# Fitting an antibody to a helix and its charged rim

A helix offers a binder an awkward mix of chemistry. Small side chains leave shallow patches to cover, aromatic rings jut out, and backbone groups come free where the helix ends. The site considered here, on a DUF5659 domain-containing protein from unclassified Synechococcales, has all of these, with acidic and basic residues around them. An antibody Fv has to cover the nonpolar surface without stranding polar groups away from water.

Target sequence: MALSDEELLAYASAWGFRCEADALGIMEIYPPRDSEADWKMMQRGDRWVLFAHGEPQLNFYLDDVLKFLKQRRSA

Starting Fv: VH: EVQLVQSGAEVKKPGESLKISCKGSGYSFTKAIIGWVRQMPGKGLEWMGIIPMHDGDTRYSPSFQGQVTISADKSISTAYLQWSSLKASDTAMYYCARLGYLQGALWLDIWGQGTMVTVSS VL: DIQMTQSPSTLSASVGDRVTITCRASQSIGTDLAWYQQRPGKAPKLLIYKASYLQSGVPSRFSGSGSGTEFTLTISSLQPDDFATYYCQHRDNDTSQWTFGQGTKVEIK

Co-folded model of the target and the binder:
Amino acid sequence: MALSDEELLAYASAWGFRCEADALGIMEIYPPRDSEADWKMMQRGDRWVLFAHGEPQLNFYLDDVLKFLKQRRSA
Amino acid sequence: EVQLVQSGAEVKKPGESLKISCKGSGYSFTKAIIGWVRQMPGKGLEWMGIIPMHDGDTRYSPSFQGQVTISADKSISTAYLQWSSLKASDTAMYYCARLGYLQGALWLDIWGQGTMVTVSS
Amino acid sequence: DIQMTQSPSTLSASVGDRVTITCRASQSIGTDLAWYQQRPGKAPKLLIYKASYLQSGVPSRFSGSGSGTEFTLTISSLQPDDFATYYCQHRDNDTSQWTFGQGTKVEIK
Repeated sequence: MALSDEELLAYASAWGFRCEADALGIMEIYPPRDSEADWKMMQRGDRWVLFAHGEPQLNFYLDDVLKFLKQRRSA
Repeated sequence: EVQLVQSGAEVKKPGESLKISCKGSGYSFTKAIIGWVRQMPGKGLEWMGIIPMHDGDTRYSPSFQGQVTISADKSISTAYLQWSSLKASDTAMYYCARLGYLQGALWLDIWGQGTMVTVSS
Repeated sequence: DIQMTQSPSTLSASVGDRVTITCRASQSIGTDLAWYQQRPGKAPKLLIYKASYLQSGVPSRFSGSGSGTEFTLTISSLQPDDFATYYCQHRDNDTSQWTFGQGTKVEIK
């Protein structure tokens, strides 16, 4: 069963990722503070855009965001 | 509505095993994040750990790492707290609670009624 | 690690009194603080989250304020149901570590 955006953000937060909203309320997910990784994910409609080094790379559906985060969560 | 219902009080002897439960009522646990909190008699609240029910990636307080096991059975919407060998110092009230995502952070927004565990010889 | 210290530990008050409880963090935590109420023999209940947001269903006589290291829970006019123990709590997102204050017991005078 797919998670909602709010449930995704709850899991991301529980896993130590930084979750922030911009001035327009658009949600962003950043690596954990102790990570050297340079990526973020930004909400775009029903998709999330992965940025690496400030450049957009991929569009993810919510389930793919979950997979991406699970692979990168701290142990 | 949304409720967490815990298993009943337990009276045990040192060295016995125990598994207590926290069942979600009125919603599915497959999406929940459940935390466990200990309250020793006459004392304050201590967090023990959390479990995101979706994938079971349990996170423990350092004080409880290796002392308890937190687990879940999504098929019956139930989280568990268990001991392999109880000590008298485990005598306490144990609460489960849901971590709700509000204002960009996690808060213990729904609490179970508690399970009293008494360990005495 | 971050420690949370509440004051006072115990407070005696009468119905109708304005009650103020303070929570101090050992280092700045921004507004990442919650207040919980625990009535005698009952489970804790979330009152305030993010320092100042009132949880749904909590009476408006409860309010929270503060940021950084100093936080206050206020009950504007104490009611019979408000005789309870109150806990502040912080969760450090980076470490997933949680700290409760030691509690403040509000007793009938």

Every structure here, and the effect of every swap, is computed by a predictive model rather than measured. Binder residues carry H: for the heavy chain or L: for the light chain, and target residues have no prefix. Numbering runs sequentially along each chain. Each variant is made from, and compared with, the parent sequence, meaning the best design so far.

## The helix face and the light-chain loop

The first variant is H:Y101F, in CDR-H3, where the tyrosine rests against target L9 and A10. Predicted binding is about the same, and the parent sequence stays. The phenylalanine keeps both contacts and also reaches C19 on a neighbouring strand, which suggests that the hydroxyl contributes little here.

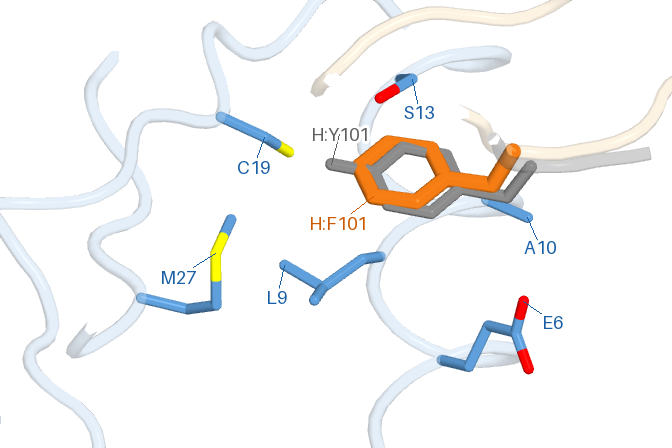
H:Y101F is shown with the old side chain in gray, the new one in orange, and target residues including L9, A10 and C19 in blue. In every panel, a dashed line is a polar contact in that particular model; the text follows the consensus of the predictions, so the two can differ.

L:D94S replaces a CDR-L3 aspartate that forms a salt bridge with target R33. The model finds the variant about as likely to bind, so the aspartate remains. Serine only grazes G16, P32, R33 and D34, and some heavy-chain contacts with Y11 and W15 drop away. The bridge may be worth little because water competes well for charges at the edge of an interface.

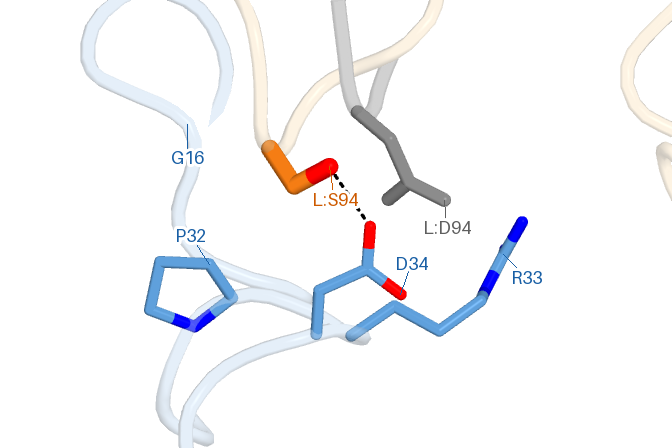
L:D94S is shown beside target G16, P32, R33 and D34.

In the same loop, L:S96Q lengthens a serine that scarcely reaches target A14. The swap is predicted to improve binding and joins the parent sequence. Glutamine lies against W15 and G16 and hydrogen-bonds to S74, although H:R59 loses its contact with W15. The longer polar side chain probably spans a gap that serine leaves open.

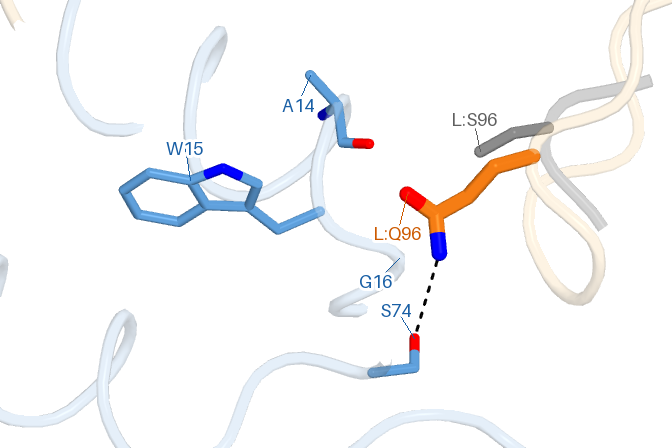
L:S96Q is shown with target A14, W15, G16 and S74.

L:R91Y changes an arginine that hydrogen-bonds to the backbone of target S13 and A14, near the end of the helix. This is expected to reduce affinity, and arginine stays. Tyrosine keeps only the S13 bond. Elsewhere, H:Y101 gains contact with S13, while H:M53 loses its backbone bond to Y11. In these surroundings the ring may be poorly placed to satisfy the helix end.

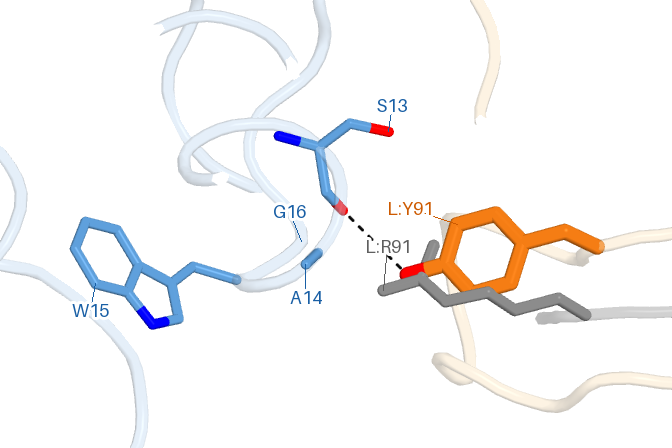
L:R91Y is shown near target S13, A14, W15 and G16.

The next variant combines H:G56D+H:G100V+H:Y101F+L:N93V. Neither glycine has a lasting target contact. H:Y101 touches E6, L9 and A10, while L:N93 lies against G16 and hydrogen-bonds to the backbone of G16 and F17. By the model, the combination is more likely to bind, and all four swaps are carried forward.

H:F101 now covers L9, A10, S13, C19 and M27, a largely nonpolar patch between helix and strands. L:V93 still touches G16 but gives up the hydrogen bonds, and H:D56 and H:V100 make no steady contact. L:R91 gains a bond to S13, while heavy-chain links to L3, Y11 and K70 are lost. Broader nonpolar packing may outweigh those losses, but no single swap can take the credit, and H:Y101F alone is neutral in the starting Fv.

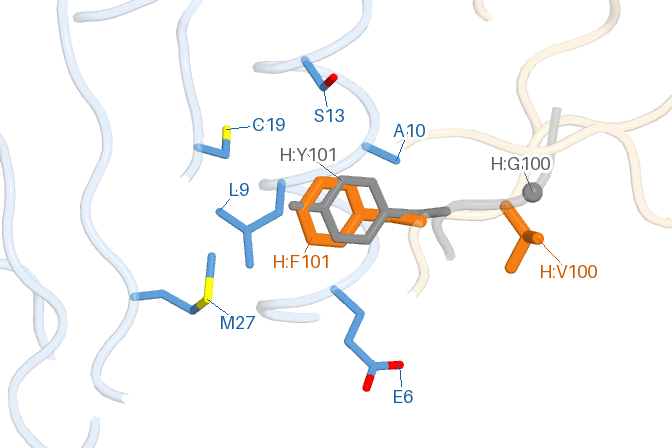
H:Y101F and H:G100V are shown with target residues including L9, A10, S13, C19 and M27.

## The heavy-chain loops and the charged rim

H:K31R+H:A32K+H:I33T+H:D57E alters CDR-H1 and CDR-H2. In the parent sequence, H:K31 contacts target A2, L3, E7 and Y11, H:A32 brushes Y11, and H:I33 sits against A10 and Y11. H:D57 hydrogen-bonds to W15 and pairs with R73. The variant is predicted to impair binding severely and is dropped. The model cannot place it reliably, so there are no new contacts to interpret. Crowding a lysine beside Y11 while trimming the ring's nonpolar cover is one possible cause.

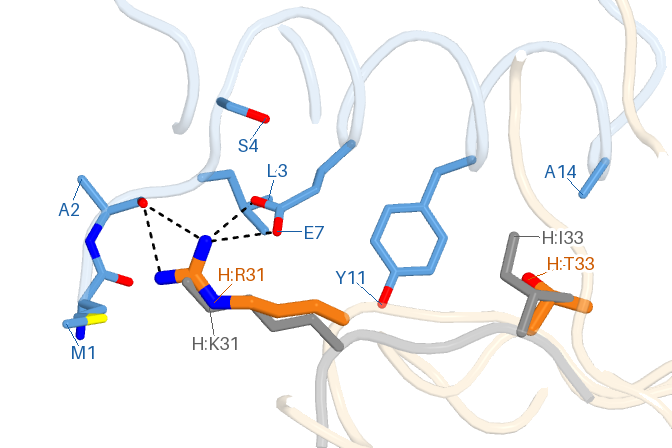
H:K31R and H:I33T are shown with target residues including L3, E7 and Y11.

H:K31S+H:D55E+H:F101L+H:L106V changes the same lysine, an aspartate paired with target R73, the phenylalanine on the nonpolar patch, and a leucine covering A10, S13 and A14. Expected affinity falls sharply, and the parent sequence stands. Again, no trustworthy binding arrangement emerges. Shrinking both CDR-H3 side chains could leave the helix poorly covered, though the four effects cannot be separated.

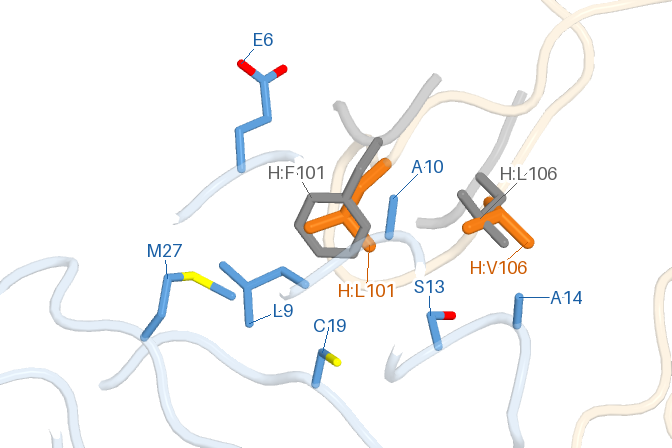
H:F101L and H:L106V are shown with target residues including A10, S13, A14, C19 and M27.

H:D57Q removes the charge from the aspartate that bonds to target W15 and forms a salt bridge with R73. Predicted binding hardly moves, and the swap is not kept. Glutamine lies against R73 and hydrogen-bonds to it, while H:D55 picks up contact with W15 and a bridge to K70. Neighbouring polar groups appear able to share this work.

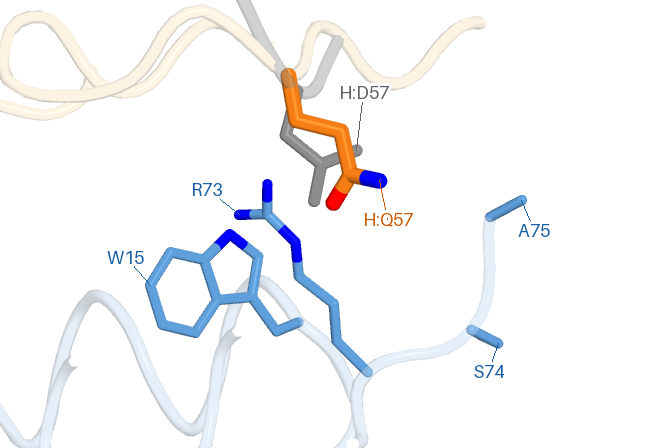
H:D57Q is shown beside target W15, R73, S74 and A75.

## The end of the helix

L:R91Q shortens the arginine, which now hydrogen-bonds to both the backbone and the side chain of target S13. The model makes this variant much less likely to bind, so it is set aside. Glutamine barely reaches S13, and the bonds are gone. Carbonyls in the last turn of a helix lack their usual partners, and a donor probably helps only if it can reach them.

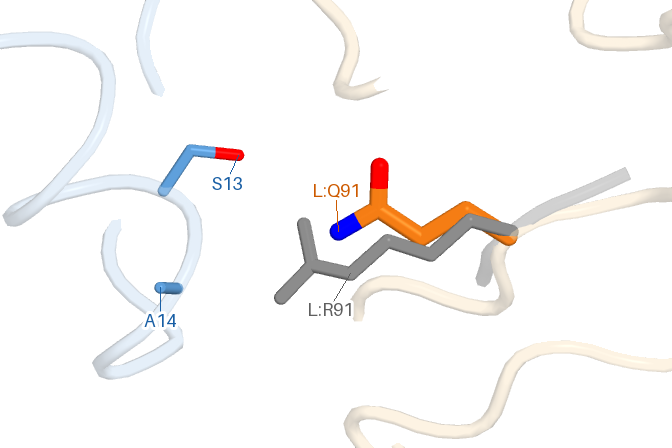
L:R91Q is shown with target S13 and A14.

L:R91Y replaces that same S13-bonded arginine, this time in a parent sequence carrying H:G56D+H:G100V+H:Y101F+L:N93V. Here the swap is expected to enhance affinity, and it is adopted. Tyrosine bonds to the backbone of both S13 and A14 and rests against S13. L:V93 gains contact with S13, L:Q96 with W15, and H:D55 bridges to K70.

The same swap thus has opposite predicted effects in two backgrounds. The nearby L:N93V may let the ring settle differently, but any of the intervening swaps could contribute.

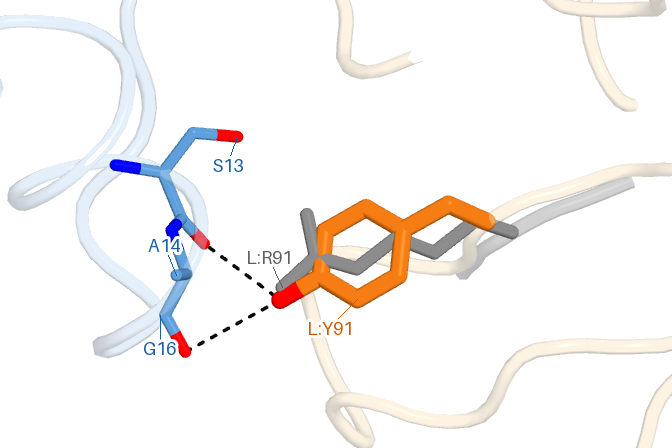
L:R91Y is shown near target S13, A14 and G16.

H:L106E puts an acid in place of the leucine over target A10, S13 and A14. It is predicted to impair binding, and leucine stays. Glutamate still touches A10 and S13 and adds a hydrogen bond to the A14 backbone. That bond probably cannot repay the cost of stripping water from a charge on such a nonpolar surface.

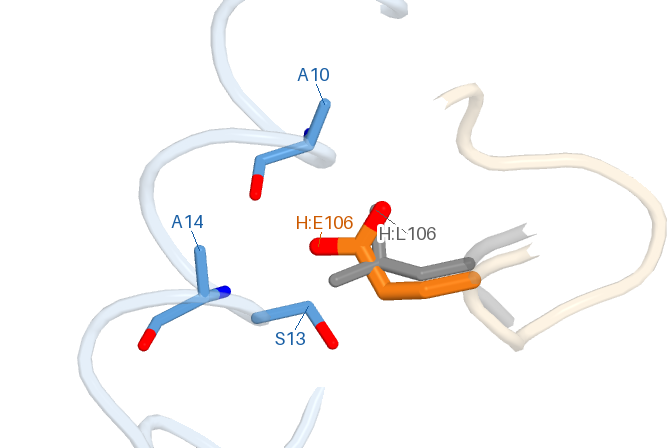
H:L106E is shown against target A10, S13 and A14.

H:Y27M+H:R59K+H:G104E+L:Y91K spreads its changes across the site. H:Y27 hydrogen-bonds to target E7, H:R59 bonds to the S74 backbone close to the like-charged R73, H:G104 skims C19, and L:Y91 holds S13 and A14. The modelled variant is less likely to bind and is not retained.

H:E104 gains contacts with E20 and A21, and H:K59 keeps the S74 bond. However, H:M27 loses E7, L:K91 retains only the S13 backbone bond, and L:V93 and L:Q96 lose their packing against S13 and W15. A looser CDR-L3 is a plausible cause, though this variant does not isolate it.

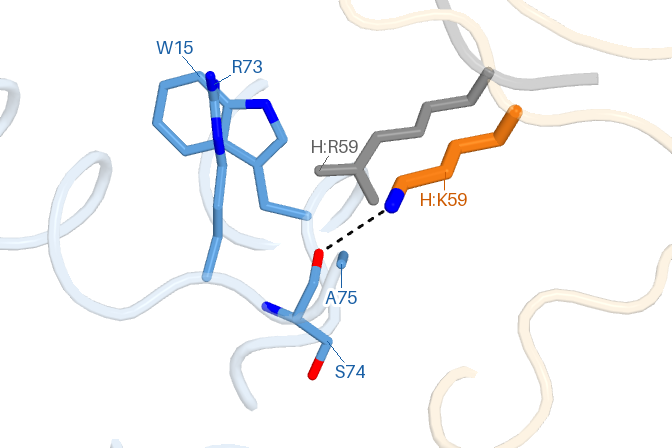
H:R59K is shown with target W15, R73, S74 and A75.

## The aromatic flank and the neighbouring helix face

H:P52L+H:M53V changes adjacent CDR-H2 residues. The proline sits against target Y11, which the methionine only brushes. Together the swaps are predicted to improve binding, and both enter the parent sequence. H:L52 reaches Y11, A14 and W15, and the backbones of H:V53 and H:A32 hydrogen-bond to Y11. H:D55 gains contact with W15 but loses its bridge to R73, and H:D57 no longer lies against that arginine. Leucine likely fills space between the target's rings, while either swap could reposition the backbone.

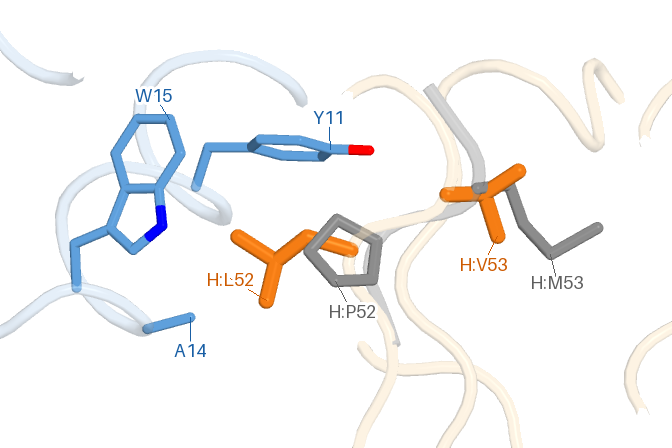
H:P52L+H:M53V is shown with target Y11, A14 and W15.

H:F101G+H:L106W redistributes bulk within CDR-H3, where phenylalanine covers target L9, A10, S13, C19 and M27, and leucine covers A10, S13 and A14. A large loss of affinity is expected, and the pair is discarded. Glycine makes no lasting contact. Tryptophan touches L9, A10 and S13 and bonds to S13, but it does not reach C19 or M27, and L:Y91 loses its bond to A14. A bigger ring at H:106 apparently cannot stand in for the one at H:101.

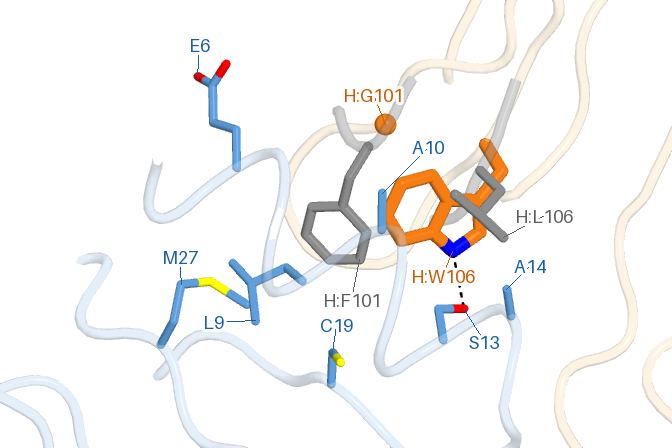
H:F101G+H:L106W is shown with target residues including L9, A10, S13, C19 and M27.

H:D55E extends an aspartate that touches target W15 and forms a salt bridge with K70. The prediction is essentially unchanged, as is the parent sequence. Glutamate preserves those interactions and also reaches Y11 and L66. The added contacts bring no evident benefit, perhaps because a more flexible side chain costs more to hold still.

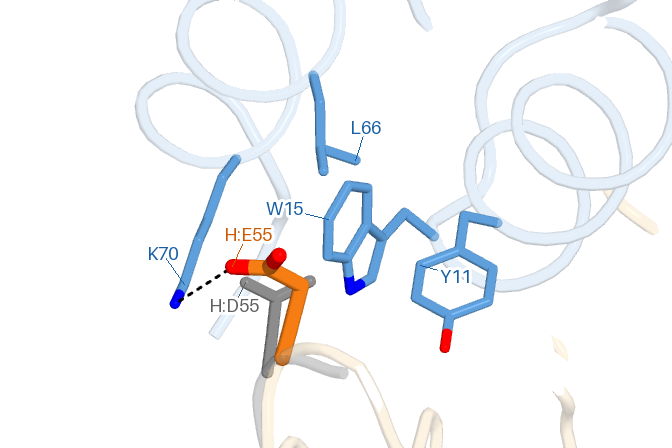
H:D55E is shown among target Y11, W15, L66 and K70.

H:D55Y+H:D57S+H:F101L+H:L106R replaces the acids paired with target K70 and R73, along with the CDR-H3 residues covering the helix face. By the model, binding becomes far less likely, and the variant is rejected. Its position on the target is too uncertain to read contacts from. Removing both acids and placing a charge over A10 and A14 could each hurt, and the latter would agree with H:L106E.

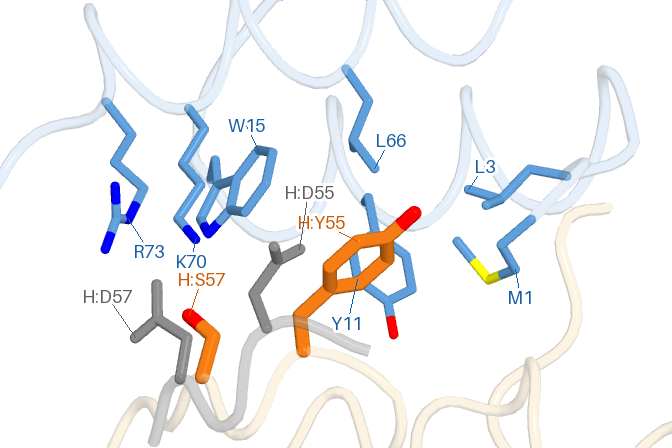
H:D55Y and H:D57S are shown near target Y11, W15, K70 and R73, with the variant laid onto the pose of the parent sequence.

H:H54L swaps a histidine that lies against target Y11 and L66 and bonds to Y11 through its backbone. Expected affinity is about level, so histidine remains. Leucine loses L66 but keeps both interactions with Y11, and H:D55 regains its bridge to R73. The tolerance makes sense if the backbone and general bulk matter more here than the imidazole ring.

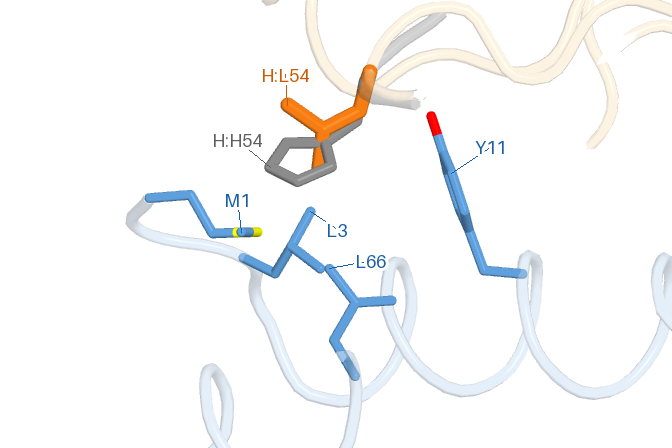
H:H54L is shown with target M1, L3, Y11 and L66.

H:L52V+L:Y91A trims the leucine touching target Y11, A14 and W15 and the tyrosine bonded to S13 and A14. The pair is predicted to impair binding and is not carried forward. Valine misses A14, and alanine has no steady contact. The backbone bonds from H:A32, H:V53 and H:H54 to Y11 also disappear, and new polar links to E7, K70 and R73 seemingly do not compensate. Lost reach at either position could be responsible.

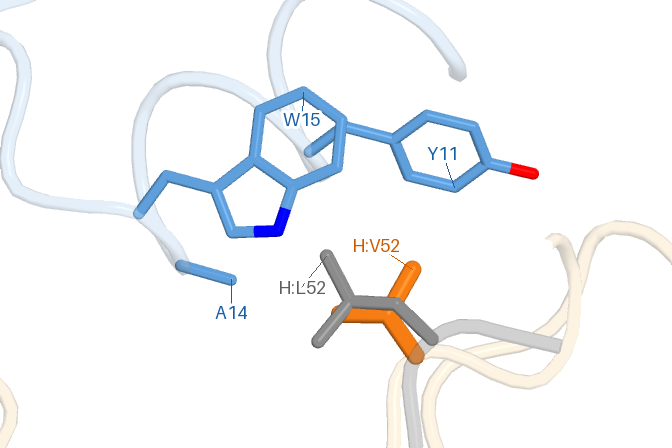
H:L52V is shown beside target Y11, A14 and W15.

## The whole interface

The best design carries H:P52L+H:M53V+H:G56D+H:G100V+H:Y101F and L:R91Y+L:N93V+L:S96Q. The model finds it far more likely to bind than the starting Fv and is confident in its interface.

Final Fv: VH: EVQLVQSGAEVKKPGESLKISCKGSGYSFTKAIIGWVRQMPGKGLEWMGIILVHDDDTRYSPSFQGQVTISADKSISTAYLQWSSLKASDTAMYYCARLVFLQGALWLDIWGQGTMVTVSS VL: DIQMTQSPSTLSASVGDRVTITCRASQSIGTDLAWYQQRPGKAPKLLIYKASYLQSGVPSRFSGSGSGTEFTLTISSLQPDDFATYYCQHYDVDTQQWTFGQGTKVEIK

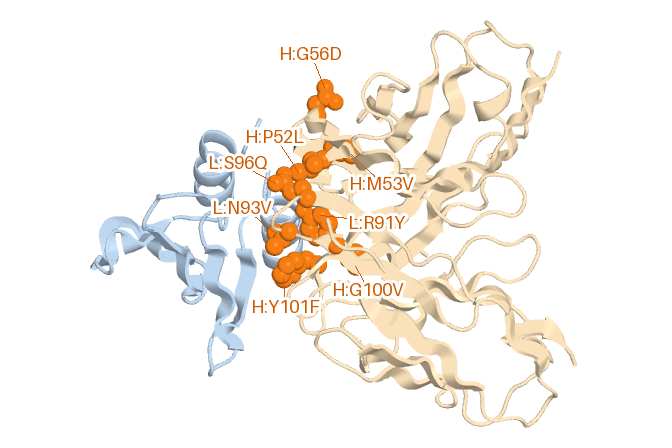
The final complex is shown with the target in pale blue, the binder in pale orange, and side chains that differ from the start as orange spheres.

The predictions favor a binder that covers the helix with nonpolar side chains. Phenylalanine at H:101 spans the patch formed by L9, A10, C19 and M27, leucine at H:106 lies over A10 and A14, and leucine at H:52, introduced with H:V53, meets Y11 and W15. H:I33 and backbone groups from CDR-H1 and CDR-H2 complete the surroundings of Y11.

At the helix end, they favor hydrogen-bonding side chains with enough reach: glutamine at L:96, and tyrosine at L:91 in the final background, although arginine does better in the earlier one. The rim is more forgiving, with single swaps at L:94, H:54, H:55 and H:57 making little predicted difference.

The model disfavors shortening L:91 and putting a charge at H:106. It also disfavors the combinations that remove the H:101 ring or rebuild CDR-H1 beside Y11. Extra contacts alone are an unreliable guide, so each swap is best judged in the sequence that will carry it.